User: The target is a DUF3124 domain-containing protein from Flavobacteriaceae: MAKGQSYLSVYSEIYSITEHRTINLTVTVSLRNVSTLHNIYLFKANYYNTKGDLIRTYFDEPISLKPLETIEIVIDEKDDHGGSGANFVFDWALSNNDHEPFFEAVMISTSGQQGISFTTQGIKL

The starting antibody Fv, numbered sequentially along its heavy (H:) and light (L:) chains, is: VH: EVQLVQSGAEVKKPGESLRISCKGSGYSSRDGSVTWVRQMPGKGLEWMGRINPDVGYTNYSPSFQGHVTISADKSISTAYLQWSSLKASDTAMYYCARTHFLKQRALDYWGQGTLVTVSS VL: DIQMTQSPSSLSASVGDRVTITCRASQSIKLDLNWYQQKPGKAPKLLIYAASSLQSGVPSRFSGSGSGTDFTLTISSLQPEDFATYYCQQRYSSDSITFGQGTKVEIK

Modelled complex:
Amino acid sequence: MAKGQSYLSVYSEIYSITEHRTINLTVTVSLRNVSTLHNIYLFKANYYNTKGDLIRTYFDEPISLKPLETIEIVIDEKDDHGGSGANFVFDWALSNNDHEPFFEAVMISTSGQQGISFTTQGIKL
Amino acid sequence: EVQLVQSGAEVKKPGESLRISCKGSGYSSRDGSVTWVRQMPGKGLEWMGRINPDVGYTNYSPSFQGHVTISADKSISTAYLQWSSLKASDTAMYYCARTHFLKQRALDYWGQGTLVTVSS
Amino acid sequence: DIQMTQSPSSLSASVGDRVTITCRASQSIKLDLNWYQQKPGKAPKLLIYAASSLQSGVPSRFSGSGSGTDFTLTISSLQPEDFATYYCQQRYSSDSITFGQGTKVEIK
């Protein structure tokens, strides 16, 4: 099995107007098997705050994703532990030297009638 | 709905073997692993070990390593806890519980428990 | 391994009281702490996961706080159905999973 590690930047909040004001964001993290043929295995998902401190381990045992399966981690708008420079690190394995997993975060705010939305994409480390 | 249904109470003698079961329904084995917890009479909760049937991963507490065997048959969504030779000190309530991968490894659903009594 | 110490071991309180139970880890476990309720003769039930996240179907009078080594479960207004034993549990390491010894809450 080929093993790998990926990084994903995440914003639980973002600065707005001044350096003294932030808006909280709902974060949806998607962990995707982009292979149409083979399972992949995810065996760790660690969440770090802006200072680089580990604040949550979502899982640290093997789980499998079927071809084109996605699992999601949601960080609630009220969860301010990550800050504006939050981080995920994922550990994974491929069964067949197929496509590597794809990690994506979507951040949204629906304060008032104005919406903010943007995405980040994971990188292999 | 997620349910974990355990096998019935057992009365055994020291030295006998035993296998108790925990049948899950309402969820996929890929959504979580099965954990076994012991509660001795009048005492607190003790983690024994867990199994992820989907990938065949098993992990034991050091206190129970070599004393019990944890296994599963994912075709019937059933996990097992087994002793090859029971001791009187094995008298306890045994719970199975589901560990959800995305709830920070919390035990979010529990079986009703299986009372095991080991006496001469 | 990581020892979990709950305080108090038991308490008595009246309906409507604010009840606080503490759990201390022998080393930092960050936010990897869960709380369970066990009523007499019943299996445990998950209340709080990840230190402060409320499990679905659990009344909002239950809350959790803390990080690192010191954690608190709070019942803001004790109800008669809250008579139970409460356990904290750490899962910081997958091979060092421990429960606190429990806190028995008696009504009255």
């Amino acid at each position: 099995m080929a093993k790998g590690q990926s990084y994903l930047s995440v914003y639980s909040e973002i600065y707005s107007i001044t350096e003294h004001r932030t808006i909280n964001l709902t974060v949806t993290v998607s962990l995707r098997n982009v292979s149409t043929l083979h399972n992949i295995y995810l065996f760790k998902a660690n969440y770090y705050n802006t200072k680089g401190d580990l604040i949550r381990t979502y899982f640290d045992e093997p789980i499998s994703l079927k071809p084109l399966e996605t699992i999601e981690i949601v960080i609630d708008e009220k969860d301010d532990h990550g800050g504006s420079g939050a981080n995920f690190v994922f550990d994974w394995a491929l069964s067949n030297n197929d496509h590597e997993p794809f990690f994506e975060a979507v951040m949204i705010s629906t304060s008032g009638q104005q919406g903010i939305s943007f995405t980040t994409q994971g990188i292999k480390l | 709905e997620v349910q974990l249904v355990q096998s019935g109470a057992e009365v055994k003698k020291p030295g006998e073997s035993l296998r108790i079961s925990c049948k899950g329904s309402g969820y996929s084995s890929r959504d979580g692993s099965v954990t076994w917890v012991r509660q001795m009479p009048g005492k607190g909760l003790e983690w024994m070990g867990r199994i992820n049937p989907d990938v065949g991963y098993t992990n034991y507490s050091p206190s129970f390593q070599g004393h019990v065997t944890i296994s599963a048959d994912k075709s019937i969504s059933t996990a097992y806890l087994q002793w090859s030779s029971l001791k009187a000190s094995d008298t306890a309530m045994y719970y199975c519980a589901r560990t959800h991968f995305l709830k920070q490894r919390a035990l979010d659903y529990w079986g009703q428990g299986t009372l095991v009594t080991v006496s001469s | 391994d990581i020892q979990m110490t709950q305080s108090p071991s038991s308490l008595s309180a009246s309906v409507g009281d604010r009840v606080t139970i503490t759990c201390r880890a022998s080393q930092s476990i960050k936010l990897d702490l869960n709380w369970y309720q066990q009523k007499p003769g019943k299996a445990p039930k998950l209340l709080i996961y990840a230190a402060s996240s409320l499990q679905s179907g659990v009344p909002s009078r239950f809350s959790g706080s803390g990080s690192g080594t010191d954690f608190t479960l709070t019942i803001s207004s004790l109800q008669p159905e809250d008579f139970a034993t409460y356990y904290c549990q750490q899962r910081y390491s997958s091979d060092s999973i421990t429960f606190g010894q429990g806190t028995k809450v008696e009504i009255k």

Model: Every structure and outcome here is a computed prediction, with no laboratory measurement behind it.

User: The first candidate combines H:Y57G in CDR-H2 and H:F101L in CDR-H3. The tyrosine lies against target E61 and P62, the phenylalanine against E61 and I63. What happens?

Model: Predicted affinity falls, and no reliable pose emerges. Losing both aromatic rings probably removes useful packing, though their effects can't be separated.

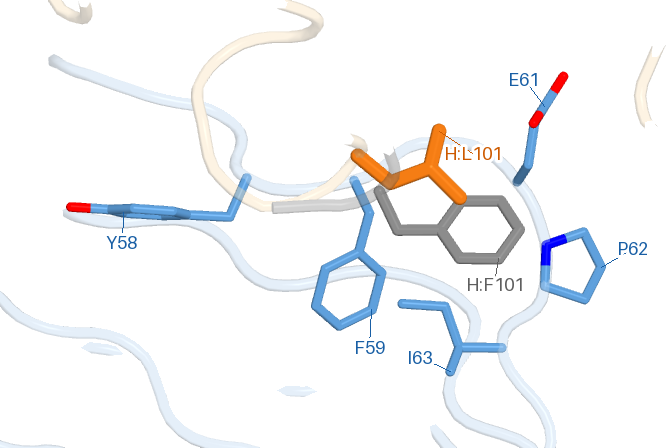
H:F101L near target E61, P62 and I63, with the old side chain gray, the new one orange and target residues blue. Only one of the repeated predictions is pictured each time, with dashes for its possible hydrogen bonds; the description keeps to bonds found in a majority of the models.

User: What about H:R50G with H:R105S? H:R50 in CDR-H2 forms a salt bridge with target E61, while H:R105 in CDR-H3 forms one with D60 and touches T57.

Model: The predicted effect is negative, with the binder's placement uncertain. Giving up both bridges for small side chains may leave this acidic loop poorly held.

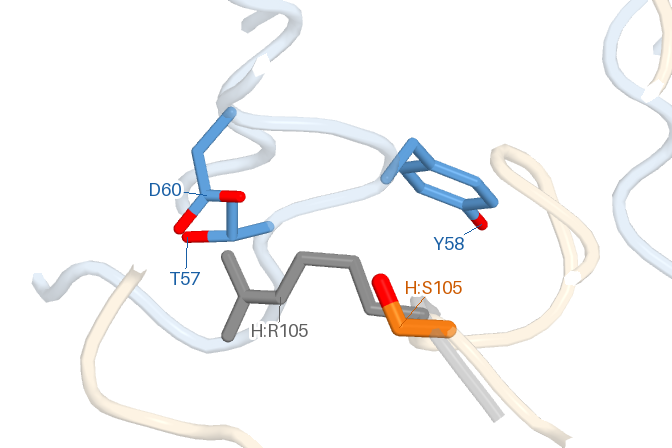
H:R105S beside target T57, Y58 and D60.

User: L:L31 in CDR-L1 rests against target I55 and H81. How does L:L31R fare?

Model: It is predicted to weaken binding. There is no dependable pose to inspect, but a long, charged side chain may suit the hydrophobic I55 poorly.

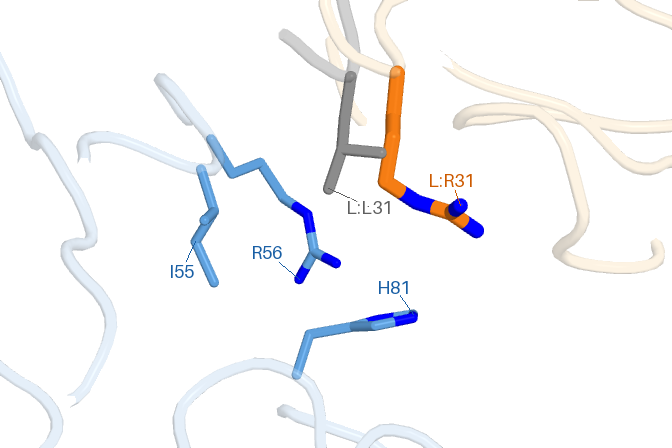
L:L31R with target I55, R56 and H81.

User: Suppose H:F101L, at the contact with target E61 and I63, comes with H:S33D. That CDR-H1 serine hydrogen-bonds to E61.

Model: Predicted affinity drops, and the pose is unresolved. Aspartate could repel E61, although the leucine may also contribute.

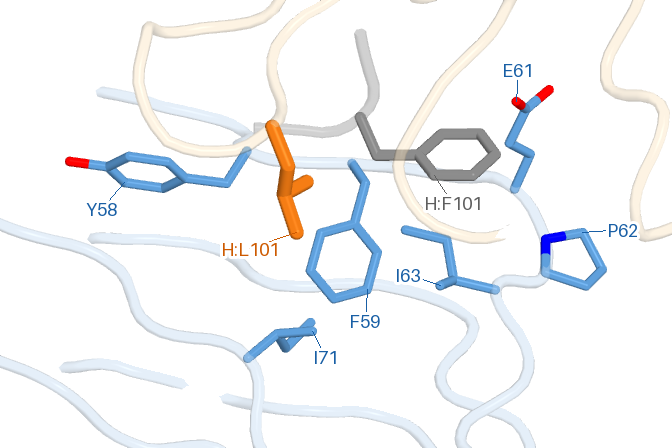
H:F101L among target F59, E61, I63 and I71.

User: And H:Y57E with H:F101L, replacing the rings beside target E61, P62 and I63?

Model: The predicted effect is negative, again without a trustworthy pose, so the starting design remains the current lead. Glutamate may repel E61, but all three candidates containing H:F101L fare worse, making it a shared suspect.

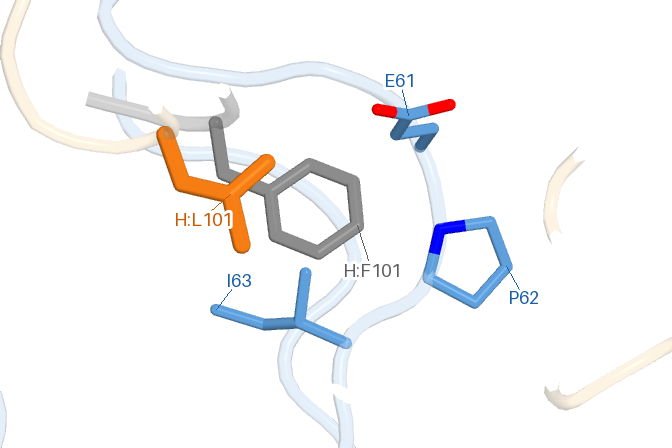
H:F101L next to target E61, P62 and I63.

User: Next is H:R105Y with L:L31I. The arginine bridges to target D60 and touches T57, and the leucine contacts I55 and H81.

Model: Predicted affinity rises sharply, and this becomes the current lead. H:Y105 lies against F59 and E61, and L:I31 against R56. H:Q104 and the H:L102 backbone gain hydrogen bonds to R56, while H:F101 loses its E61 contact. Aromatic packing and a better-held R56 plausibly outweigh the lost bridge, though neither substitution can claim sole credit.

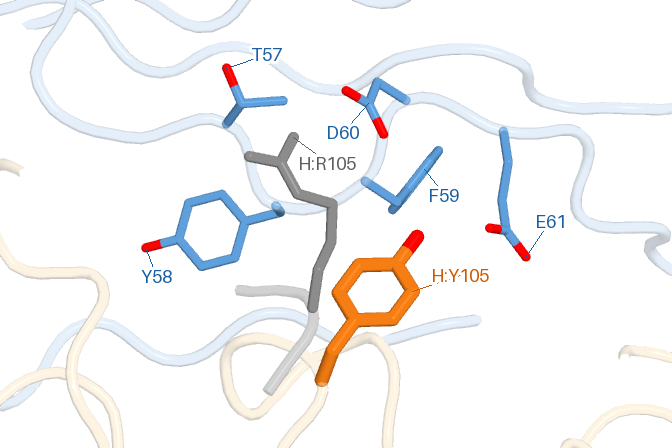
H:R105Y with target T57, F59, D60 and E61.

User: H:Q104 in CDR-H3 now touches target R56 and hydrogen-bonds to it. What does H:Q104L do?

Model: It is predicted to weaken binding. Leucine still touches R56 but cannot form that hydrogen bond, and the one from the H:L102 backbone disappears too. New contacts from L:K30 to I55 and L:R91 to the T57 backbone apparently don't compensate.

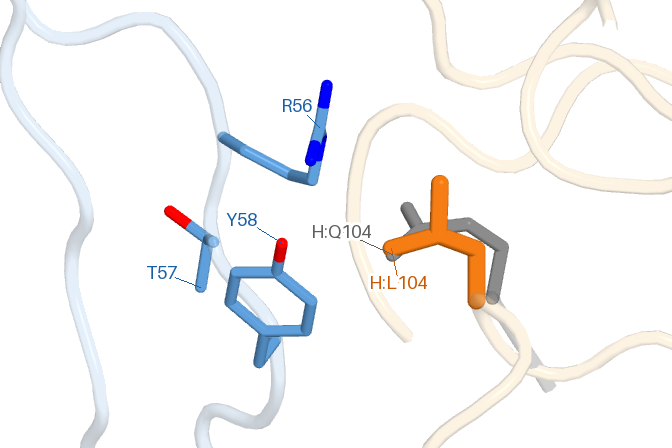
H:Q104L beside target R56, T57 and Y58.

User: How about H:R30Y in CDR-H1? The arginine contacts target I63 and I71 and forms a salt bridge with E69.

Model: Predicted affinity is essentially unchanged, so the current lead stays. Tyrosine touches I71 and hydrogen-bonds to E69 through its own backbone, while H:D54 loses its bond to S64. The salt bridge therefore seems replaceable.

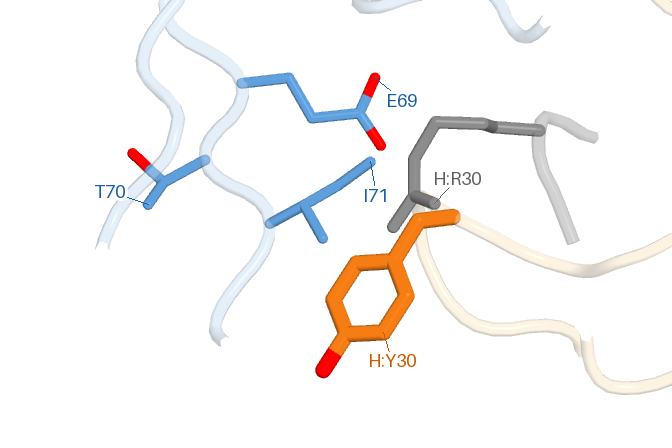
H:R30Y near target E69, T70 and I71, with the old binder overlaid on the new pose.

User: L:K30 in CDR-L1 only grazes target L54 and I55. What comes of L:K30R?

Model: The predicted effect is positive, and the substitution joins the current lead. Arginine keeps the positive charge and brushes L54, I55 and T57. Such faint contacts don't explain the gain.

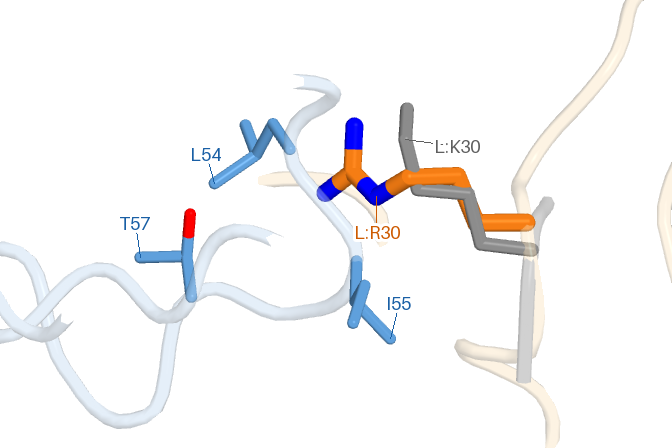
L:K30R alongside target L54, I55 and T57.

User: Consider H:R30K with H:Y105R. H:R30 bridges to target E69 and touches I71, while H:Y105 lies against F59 and E61 and hydrogen-bonds to the latter.

Model: Predicted affinity falls steeply. Lysine keeps the E69 bridge and hydrogen-bonds to S64, and H:R105 regains the D60 bridge. H:F101 trades I71 for E61, and H:N52 loses a hydrogen bond to E61. Since position H:30 tolerated tyrosine, removing H:Y105 is the likelier cause, though it isn't isolated.

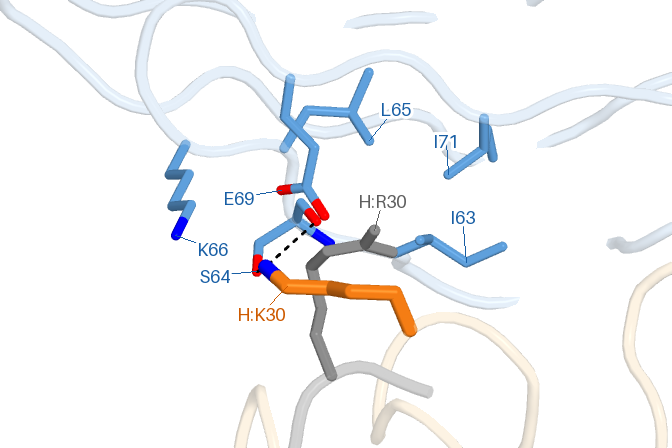
H:R30K with target S64, K66, E69 and I71.

User: What about H:V55I with L:A50L? The CDR-H2 valine sits against target P62, and the CDR-L2 alanine just reaches R56.

Model: The predicted effect is strongly negative. Isoleucine keeps the P62 contact, leucine presses against R56, and L:R30 settles against I55, but H:Q104 loses its hydrogen bond to R56. Added bulk may disturb the arginine's polar contacts.

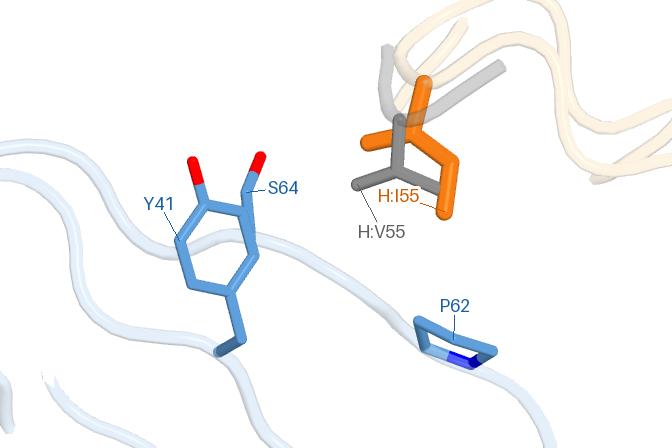
H:V55I near target Y41, P62 and S64.

User: Another candidate pairs H:D54L in CDR-H2 with L:S93G in CDR-L3. The aspartate hydrogen-bonds to target S64, and the serine lightly touches D60.

Model: Together they are predicted to weaken binding. Leucine contacts I63 instead, and glycine still skims D60. H:Y105 gains a hydrogen bond to D60 and L:R30 a contact with I55, but H:F101 leaves I71 and H:L102 leaves I73. That lost packing may matter, since H:R30Y shed the S64 bond without a predicted cost.

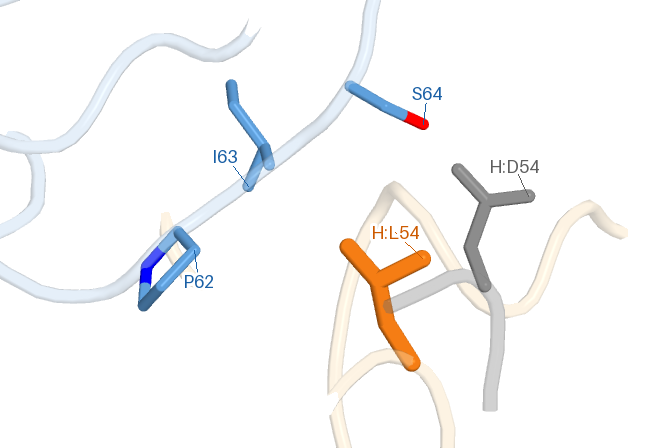
H:D54L beside target P62, I63 and S64.

User: And L:R30W with L:A50E? The arginine brushes target L54, I55 and T57, and the alanine grazes R56.

Model: Predicted affinity falls. Tryptophan lies against I55 and H81, and both L:E50 and L:D32 form salt bridges with R56. However, H:L102 loses its backbone bond to R56 and its I73 contact, and H:R30 loses packing against E69. The new bridges may draw R56 away from CDR-H3.

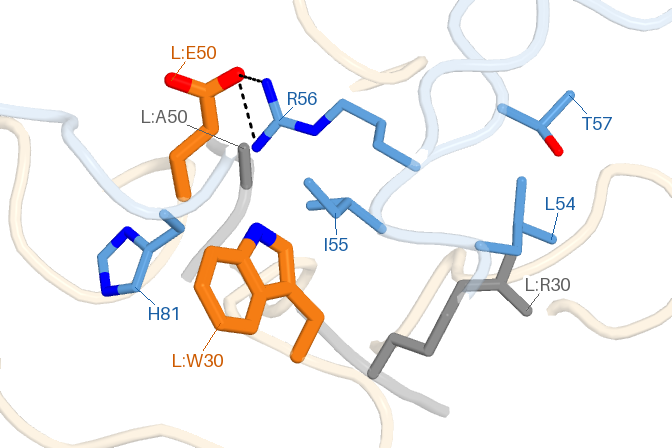
L:R30W and L:A50E with target I55, R56 and H81.

User: What happens with H:R50G and H:F101W? H:R50 bridges to target E61, and H:F101 contacts F59, I63 and I71.

Model: The pair is predicted to strengthen binding greatly and becomes the current lead. Tryptophan extends the phenylalanine's contacts to Y58 and I73, while glycine makes no stable target contact. H:R30 shifts its packing from E69 and I71 toward K66, despite their like charges, and hydrogen-bonds to S64. H:N52 loses its E61 bond. The larger ring probably covers this hydrophobic patch better, though glycine's share is unknown.

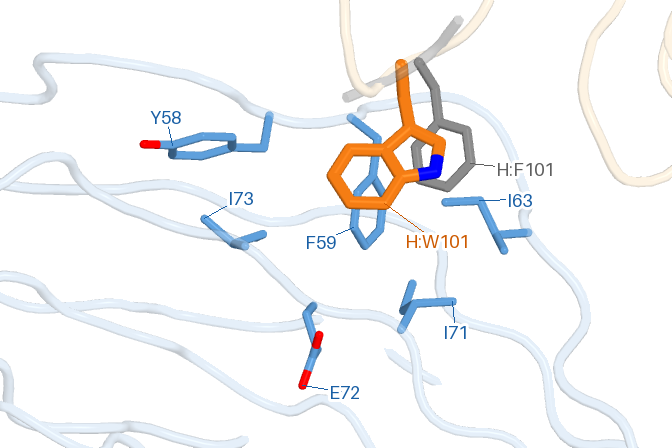
H:F101W among target Y58, F59, I63, I71 and I73.

User: How does H:Q104D with L:R91N fare? The glutamine hydrogen-bonds to target R56 and the T57 backbone, and the CDR-L3 arginine bridges to D60 and E61.

Model: The predicted effect is strongly negative, and no credible pose is found. Aspartate may be too short to replace glutamine's bonds, and asparagine cannot balance the acidic loop's charge.

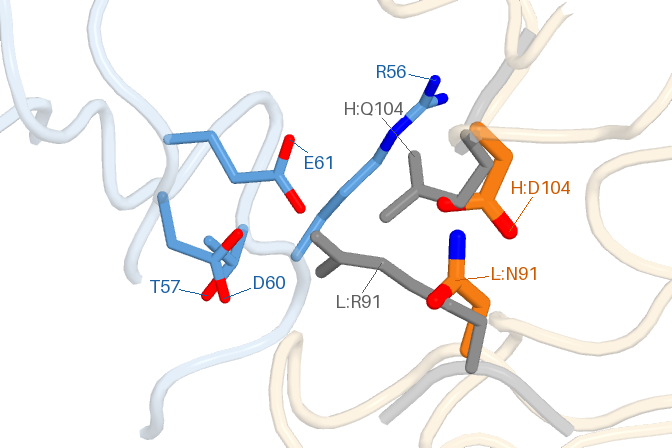
H:Q104D and L:R91N near target R56, T57, D60 and E61, with the variant overlaid on the earlier design's pose.

User: Which design is best overall, and what does this target want?

Model: The best carries H:R50G, H:F101W, H:R105Y, L:K30R and L:L31I. Its modelled interface is confident, and its predicted affinity is far above that of the start: VH: EVQLVQSGAEVKKPGESLRISCKGSGYSSRDGSVTWVRQMPGKGLEWMGGINPDVGYTNYSPSFQGHVTISADKSISTAYLQWSSLKASDTAMYYCARTHWLKQYALDYWGQGTLVTVSS VL: DIQMTQSPSSLSASVGDRVTITCRASQSIRIDLNWYQQKPGKAPKLLIYAASSLQSGVPSRFSGSGSGTDFTLTISSLQPEDFATYYCQQRYSSDSITFGQGTKVEIK

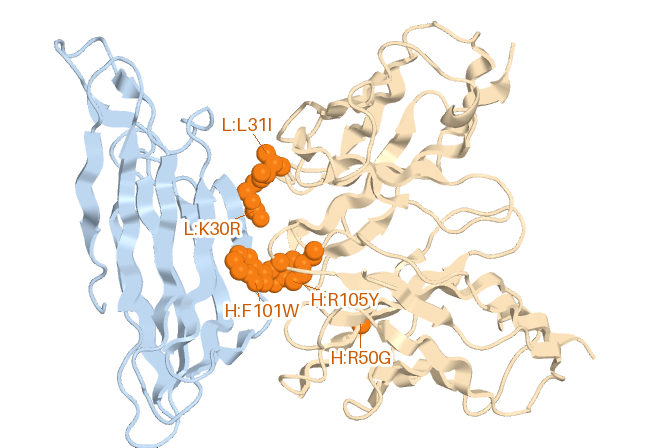
The whole final complex, with the target pale blue, the binder pale orange and side chains that differ from the start as orange spheres.

The predictions favor large aromatics in CDR-H3: tryptophan at H:101 over target Y58, F59, I63, I71 and I73, and tyrosine at H:105 against F59 and E61. They favor glutamine at H:104 for hydrogen bonds to R56 and T57, and keeping L:R91 opposite D60 and E61, where the bridges from H:50 and H:105 appear dispensable. H:V55 and H:Y57 cover P62, H:D54 bonds to S64, and H:30 accepts arginine or tyrosine near E69. In CDR-L1, arginine is preferred at L:30, and L:31 seems better hydrophobic than charged.

The predictions argue against shrinking H:101, adding acids beside E61, enlarging L:A50 and disrupting the hydrogen bonds from CDR-H3 to R56. Most of these preferences come from paired substitutions, so they are less certain for any single position.